Target, a SET domain-containing protein-lysine N-methyltransferase from Ignavibacteriota (possibly just one domain of it): MKSLDKGWEDKFVIKKSKIKGAGKGVFATKEIKKGEHIGYYTGKAIKAKQLDKEPYISSLFILQITKNHFIYGEGKESNFVSFINHSNKPNAELIVSTRWKTGRIAAIRKIKPGEEIFYNYSDGYWKALEKTPG

Starting nanobody: EVQLVESGGGLVQPGGSLRLSCAASGSISRIFVMAWYRQAPGKGRELVAGIVLRGYINYADSVKGRFTISRDNAKNTLYLQMNSLRPEDTAVYYCAFYGILSGTGEVGSYWGQGTLVTVSS

A model of the two together, with the target as the first chain:
Amino acid sequence: MKSLDKGWEDKFVIKKSKIKGAGKGVFATKEIKKGEHIGYYTGKAIKAKQLDKEPYISSLFILQITKNHFIYGEGKESNFVSFINHSNKPNAELIVSTRWKTGRIAAIRKIKPGEEIFYNYSDGYWKALEKTPG
Amino acid sequence: EVQLVESGGGLVQPGGSLRLSCAASGSISRIFVMAWYRQAPGKGRELVAGIVLRGYINYADSVKGRFTISRDNAKNTLYLQMNSLRPEDTAVYYCAFYGILSGTGEVGSYWGQGTLVTVSS
């Protein structure tokens, strides 16, 4: 997984987020075109049963791919993508492939050098709730 | 089994306040979303407010500044403080959780039975 985004430092840097209290964020250092791939969200693949035990139950870095496939975005298998912060007005989007069990971030508009990268963490969750009442 | 029980609904005059509570029984081991939805007669169910992973809070535009969502993790309780109520806030309010049911390993959506809020002059 990590080798899929080898050389990411050419276009991105991790530094203090422009959002107060958000810690670190990911910033573009070069222009990113609309639709351009930014990176895969990497980490240890885990199943839902593992989420109720340490270290996963207390982690804030969990990406859902399917109902029983999650990516744990901390530790040695994680990468820069887990530092991308949330916005309700994002410049990027999460693209999930349930077939390949991947999550990747891609730009939804041109991103200028110096801009922080954001995607919306929550839109998928609202849709999931609304599809499955009981 | 997980059961969500709403309380705090009722009849109130415009400009009044109500506080809704939602208590969860049973075991949801990991909660991704806690939310309040509402459904007015003849309309679809709509999101009112939600708390998502990492503590991000979202409000419908129609309730921003008037409603406040909060939770008490120690009691597995979700709250909705509704101030400056208007007739258009009249609806059945539903509590919803999205998470992992302990012991099953499956992600599920859990909904309460609803509590009626009527705002009438």
């Amino acid at each position: 997984m990590k080798s899929l985004d080898k050389g990411w430092e050419d276009k991105f840097v991790i530094k203090k987020s422009k959002i107060k209290g958000a810690g670190k964020g990911v910033f573009a250092t070069k222009e990113i075109k609309k639709g351009e791939h930014i990176g895969y969200y990497t980490g240890k693949a885990i199943k839902a049963k593992q989420l109720d035990k340490e270290p996963y139950i207390s982690s804030l870095f969990i990406l859902q791919i399917t109902k029983n496939h999650f990516i744990y975005g901390e530790g040695k298998e994680s990468n820069f993508v887990s530092f991308i912060n949330h916005s309700n007005k994002p410049n990027a989007e999460l693209i999930v492939s349930t077939r390949w069990k991947t999550g990747r971030i891609a730009a939804i508009r041109k991103i200028k050098p110096g801009e922080e990268i954001f995607y919306n963490y929550s839109d998928g969750y609202w849709k999931a709730l609304e599809k499955t009442p009981g | 089994e997980v059961q969500l029980v709403e309380s705090g609904g009722g009849l109130v005059q415009p400009g009044g306040s109500l506080r809704l509570s939602c208590a969860a029984s049973g075991s949801i081991s990991r909660i991704f979303v806690m939310a309040w939805y509402r459904q007015a007669p003849g309309k679809g169910r709509e999101l009112v407010a939600g708390i998502v992973l990492r503590g991000y809070i979202n409000y419908a535009d129609s309730v921003k500044g008037r409603f406040t969502i909060s939770r008490d993790n120690a009691k597995n309780t979700l709250y909705l403080q509704m101030n400056s109520l208007r007739p258009e806030d009249t609806a059945v309010y539903y509590c919803a959780f999205y998470g992992i049911l302990s012991g099953t390993g499956e992600v599920g959506s859990y909904w309460g039975q609803g509590t009626l809020v009527t705002v009438s002059s």

Residues are numbered sequentially along each chain, without an antibody numbering scheme. The site centred on a target helix bearing Y125, W126, A128, L129 and E130, covered by the nanobody's CDRs and part of its framework. Beside it lay strand residues Q64 and F70, a helical patch from A48 to L51, and loop residues including D52, L60 and Y121. All structures and outcomes here came from computation, and none was measured in an experiment.

Each design was made from the incumbent, the best sequence up to that point, and judged against it. Swaps always refer to the nanobody.

The first design combined L53E in CDR2 with Y98E in CDR3. L53 had only grazed the target's L60, I62 and Y125, while Y98 hydrogen-bonded to Q64 and rested against Y125, A128 and L129. Predicted binding was reduced, and no reliable pose emerged. Placing carboxylates against largely nonpolar surface was probably costly, though the effects of the two swaps could not be separated.

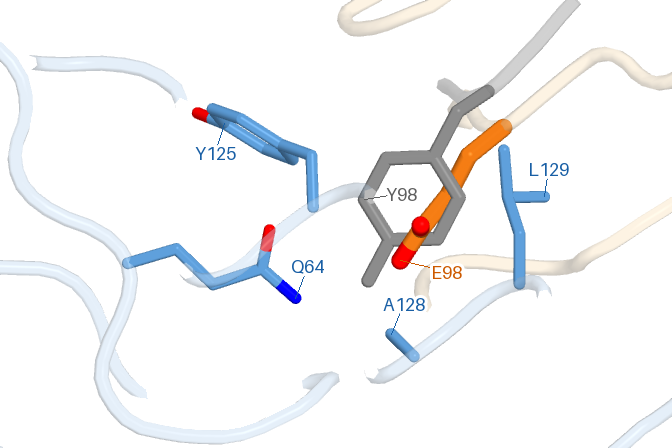
Y98E beside target Q64, Y125, A128 and L129, with the old side chain gray, the new one orange and target residues blue. In every panel, a dashed line is a polar contact in that particular model; a bond that most other predictions lack is treated as absent in the text.

The next design paired Y98T with S109P, both in CDR3. Y98 lay between the target's Q64 and the central helix, and S109 touched L129 and hydrogen-bonded to T132. The modelled interaction got weaker, leaving the binder's placement uncertain. Threonine lacks tyrosine's reach, and proline has no hydroxyl and constrains the backbone, so either could have contributed.

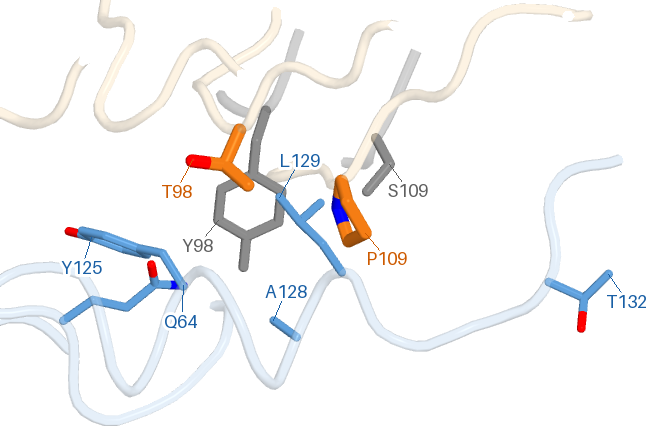
Y98T and S109P with target Q64, Y125, A128, L129 and T132.

R30G removed a CDR1 arginine that hydrogen-bonded to the backbone of the target's Y56 and S59. This swap was expected to hurt, and the complex could not be modelled with confidence. Arginine is a long donor well suited to exposed backbone carbonyls, so glycine likely gave up an anchor while also loosening the loop.

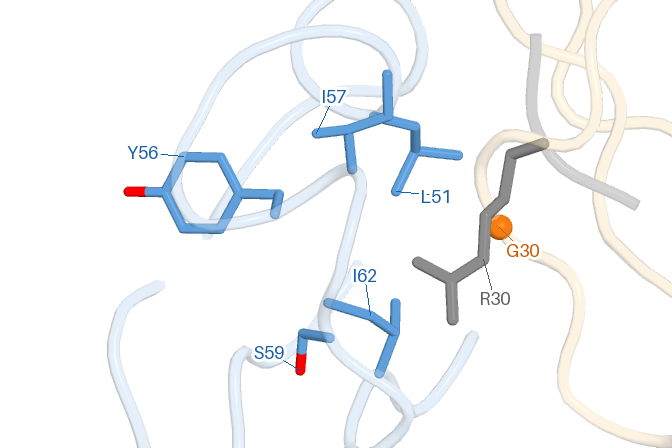
R30G with target L51, Y56, I57, S59 and I62.

Y98T was then combined with F32L in CDR1. F32 had rested on the target's F70 and Y125, and Y98 on Y125, A128 and L129, with its bond to Q64. Predicted binding was essentially unchanged, and the incumbent stayed. Both smaller residues held only Y125, but the binder's R30, A35 and V52 picked up target I62, W126 and H86, respectively. That repacking may have offset the losses. The result also suggested that proline had contributed to the earlier decline with Y98T.

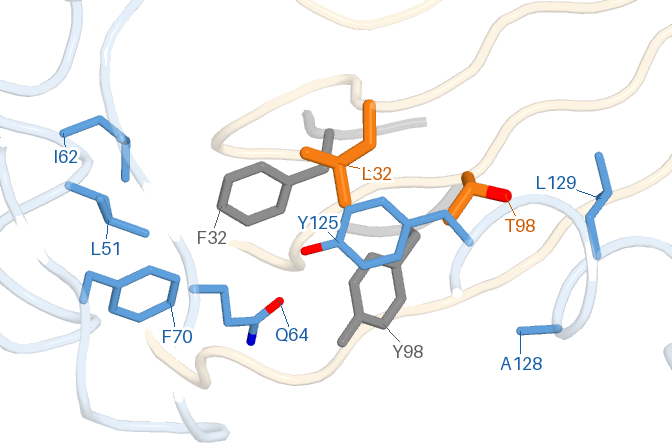
Y98T and F32L with target L51, I62, Q64, F70, Y125, A128 and L129.

T104I and S109R changed two CDR3 positions. T104 had just brushed the target's K49, whereas S109 sat against L129 and bonded to T132. Predicted affinity fell, with no dependable pose to inspect. A long cation may have fitted poorly in the serine's place, near target K131, but the isoleucine could also have been responsible.

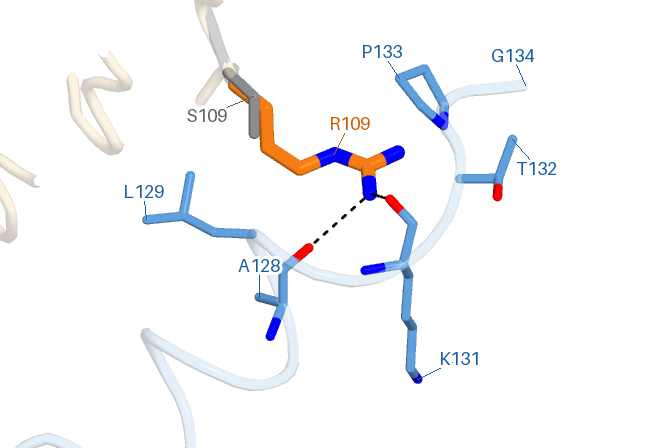
S109R with target A128, L129, K131, T132 and P133.

G55R added a side chain at a CDR2 position that had no steady contact with the target. The modelled interaction got stronger, and this design became the incumbent. R55 hydrogen-bonded to the backbone of target G21, at the rim of the site. The binder's L53 gained contact with Y121 and A35 with W126, while R54 let go of F61 and Y121. The arginine's reach and the rearrangement around it probably both mattered, since the G21 bond faded in later models.

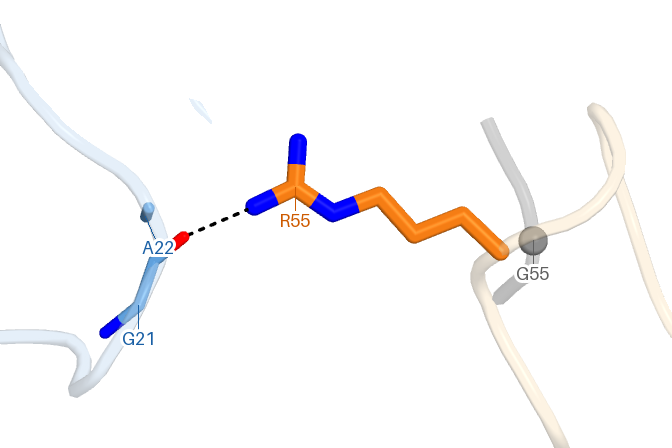
G55R with target G21 and A22.

The following design joined N58D in CDR2 to I100L in CDR3. In the incumbent, N58 hydrogen-bonded to the target's N88, and I100 lay against A48 and L51. Predicted binding was improved, and both swaps were carried forward. D58 only skimmed N88 and W126, L100 shifted onto D52, and the binder's Y98 now packed against Q64 as well as bonding to it. Leucine's different branching may have let CDR3 settle more comfortably, but neither swap was tested alone.

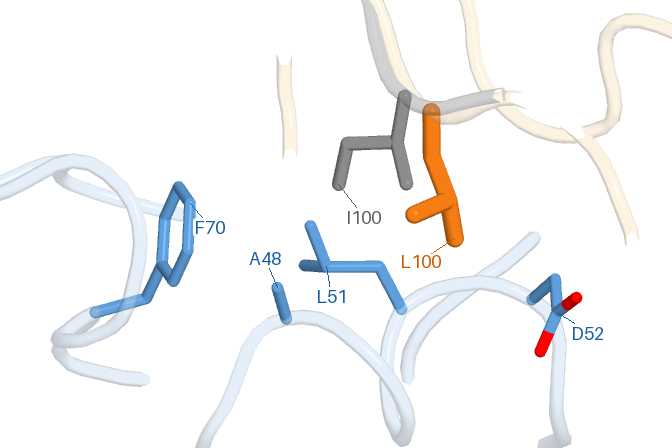
I100L with target A48, L51, D52 and F70.

Y98G stripped away the ring that contacted the target's Q64, Y125, A128 and L129, along with the hydroxyl bonded to Q64. Predicted affinity fell sharply, and no trustworthy pose remained. Glycine presumably left a hole at the centre of the interface and made CDR3 more flexible. Threonine, tolerated alongside F32L, had at least kept a side chain against Y125.

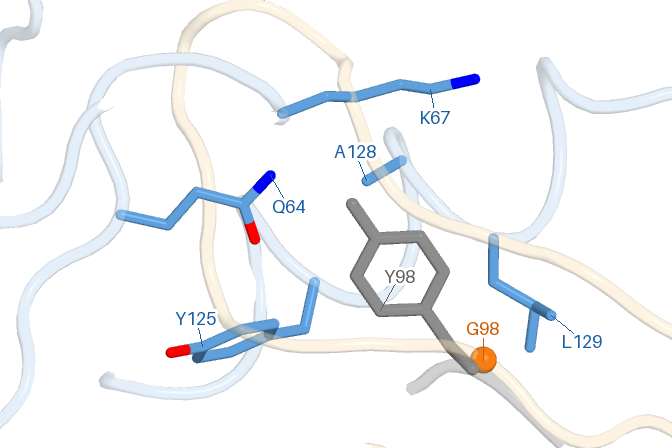
Y98G laid onto the earlier design's pose, with target Q64, K67, Y125, A128 and L129.

L100I restored the original isoleucine, this time together with S109L. L100 had touched the target's D52, and S109 had hydrogen-bonded to T132 and the backbone of L129. The pair was predicted to impair binding. I100 returned to L51, and L109 kept contact with L129 but made no hydrogen bonds. The binder's framework Y37 also lost its bond to E130. Lost polar contacts along the end of the helix were a plausible cause, although the reversal at 100 may have added to the cost.

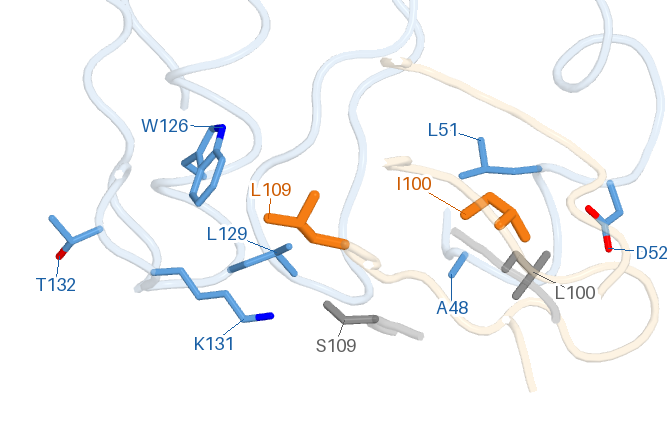
S109L and L100I with target A48, L51, D52, W126, L129 and T132.

F32V and Y98F altered two aromatics together. F32 had nestled against the target's L51, F70 and Y125, and Y98 still bridged Q64 and the central helix. The modelled interaction got much weaker, and the binder had no well-defined position. Phenylalanine cannot hydrogen-bond to Q64, but that bond had also disappeared in the neutral F32L and Y98T design. This cast suspicion on the short, β-branched valine, or on the combination, without settling the matter.

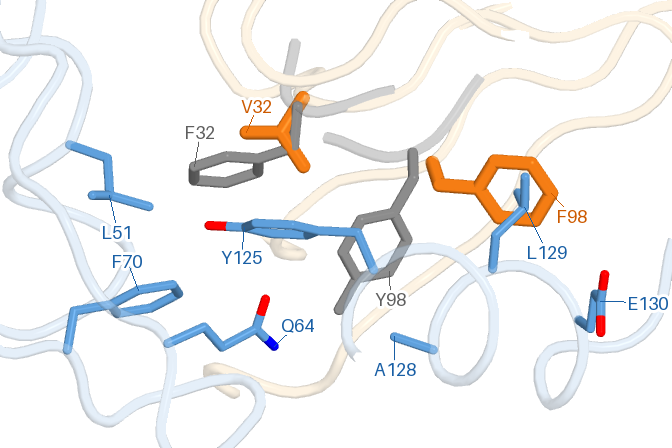
Y98F and F32V laid onto the earlier design's pose, with target L51, Q64, F70, Y125, A128 and L129.

In CDR2, L53F was tried with R55P. L53 had leaned on the target's Y121 and Y125, while R55 by then made only glancing contact with G21 and L60. Together they were expected to hurt. F53 moved to L60, away from both tyrosines, and P55 hardly reached G21. The binder's V52 also lost Y125, and S29 lost a hydrogen bond to D52. A bulkier ring and a stiffer backbone may have displaced the loop.

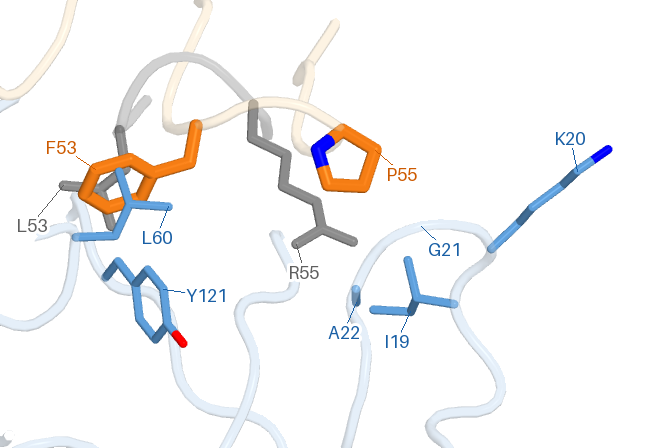
L53F and R55P, with the old binder laid onto the new pose, near target K20, G21, L60 and Y121.

T104G trimmed a CDR3 threonine that had no lasting target contact. Predicted binding was reduced. G104 made no steady contact either, and the binder's E106 and V107 actually gained contact with K67. The contacts did not explain the decline, though extra loop flexibility was one possibility.

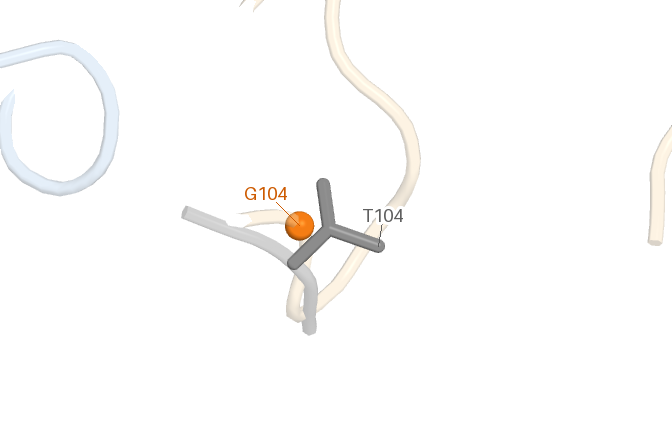
T104G, with no target residue close enough to be drawn.

L101D replaced a CDR3 leucine that likewise stayed clear of the target. Predicted affinity rose, making this the new incumbent. D101 formed no steady contact, so the interface offered no direct explanation. Aspartate may have suited an exposed position better than leucine, or complemented the lysine-rich target from a distance.

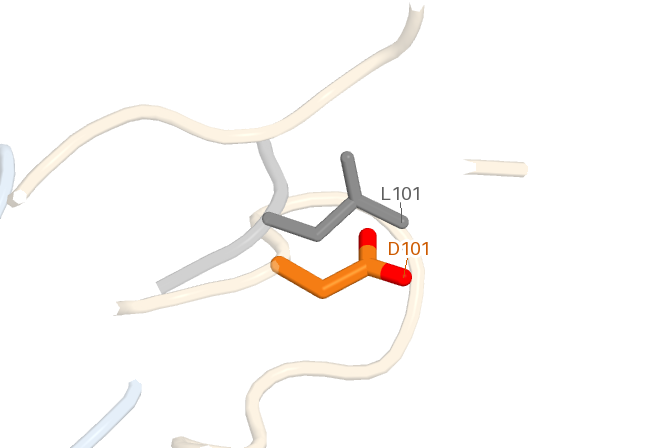
L101D, with no target residue near enough to appear.

A96Y and L100V enlarged one CDR3 side chain and shortened another. A96 had touched the target's L129, and L100 spanned A48 and D52. This design was predicted to impair binding severely. Y96 lay against W126 and P133 instead of L129, and V100 reached only L51. The binder lost its S29 bond to D52 and its Y37 bond to E130, despite new bonds to target I57 and H86. Losses at opposite ends of the site suggested that the tyrosine had wedged the binder out of position, though valine could have shared the blame.

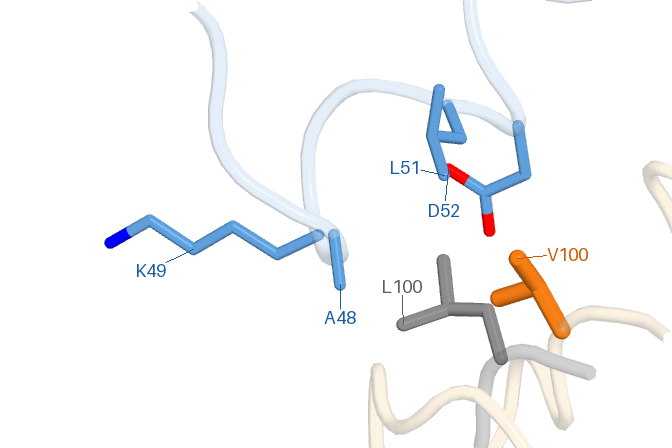
L100V with target A48, K49, L51 and D52.

V33A in CDR1 was combined with G105D in CDR3. V33 had rested on the target's Y125 and W126, and G105 had made only faint contact with A48 and K49. The swaps were predicted to improve binding, and both were kept. A33 retained only Y125, while D105 lay against K49. The binder's F32 lost F70, and L53 lost Y121. Charge attraction between aspartate and lysine was a reasonable explanation, although no hydrogen bond appeared between them and alanine might instead have relieved crowding.

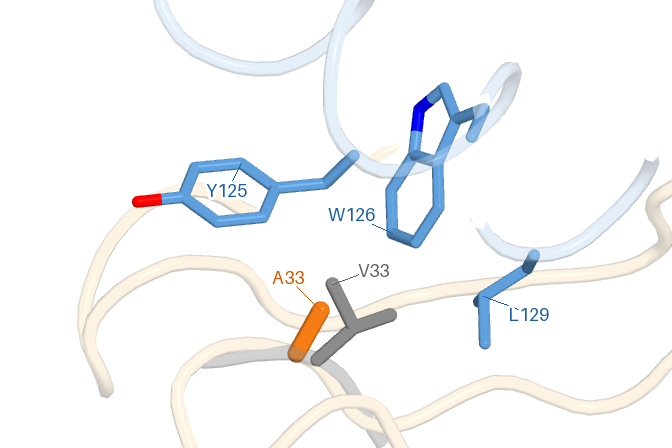
V33A with target Y125, W126 and L129.

That design was the best overall, carrying V33A, G55R, N58D, I100L, L101D and G105D. Its predicted binding was far stronger than the starting nanobody's, and its interface was modelled with confidence. In this model, R55 rested on the target's L60, and D58 hydrogen-bonded to N88 and W126.

Final nanobody: EVQLVESGGGLVQPGGSLRLSCAASGSISRIFAMAWYRQAPGKGRELVAGIVLRRYIDYADSVKGRFTISRDNAKNTLYLQMNSLRPEDTAVYYCAFYGLDSGTDEVGSYWGQGTLVTVSS

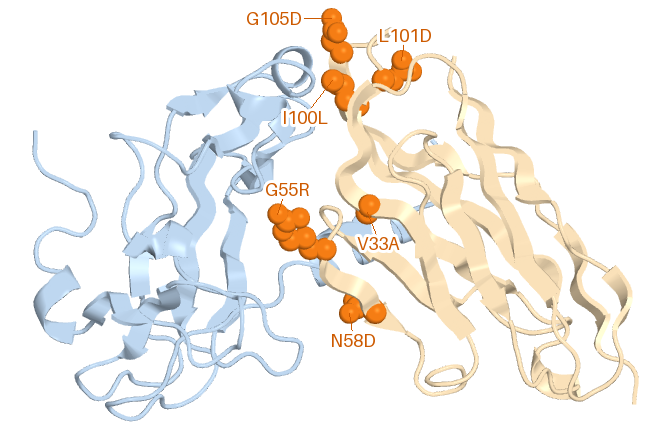
The whole final complex, with the target pale blue, the binder pale orange and the side chains that differ from the start as orange spheres.

Overall, the predictions favored close, largely nonpolar cover over the target's Y125, W126 and L129, ringed by polar anchors. On the binder, that meant tyrosine at 98 reaching Q64, a sizeable hydrophobe at 32, and small residues at 33 and 96. The anchors were S29 to target D52, R30 to the backbone around target Y56 and S59, Y37 to E130, and a small hydroxyl at 109 near the helix end. At the rim, arginine at 55 and aspartate at 101 were each favored alone, while D58, L100, D105 and A33 were supported only as members of pairs.

The predictions most clearly disfavored glycine at binder positions 30, 98 and 104. They also argued, through paired swaps only, against bulk at 96, valine at 32 or 100, and replacing L53 or S109.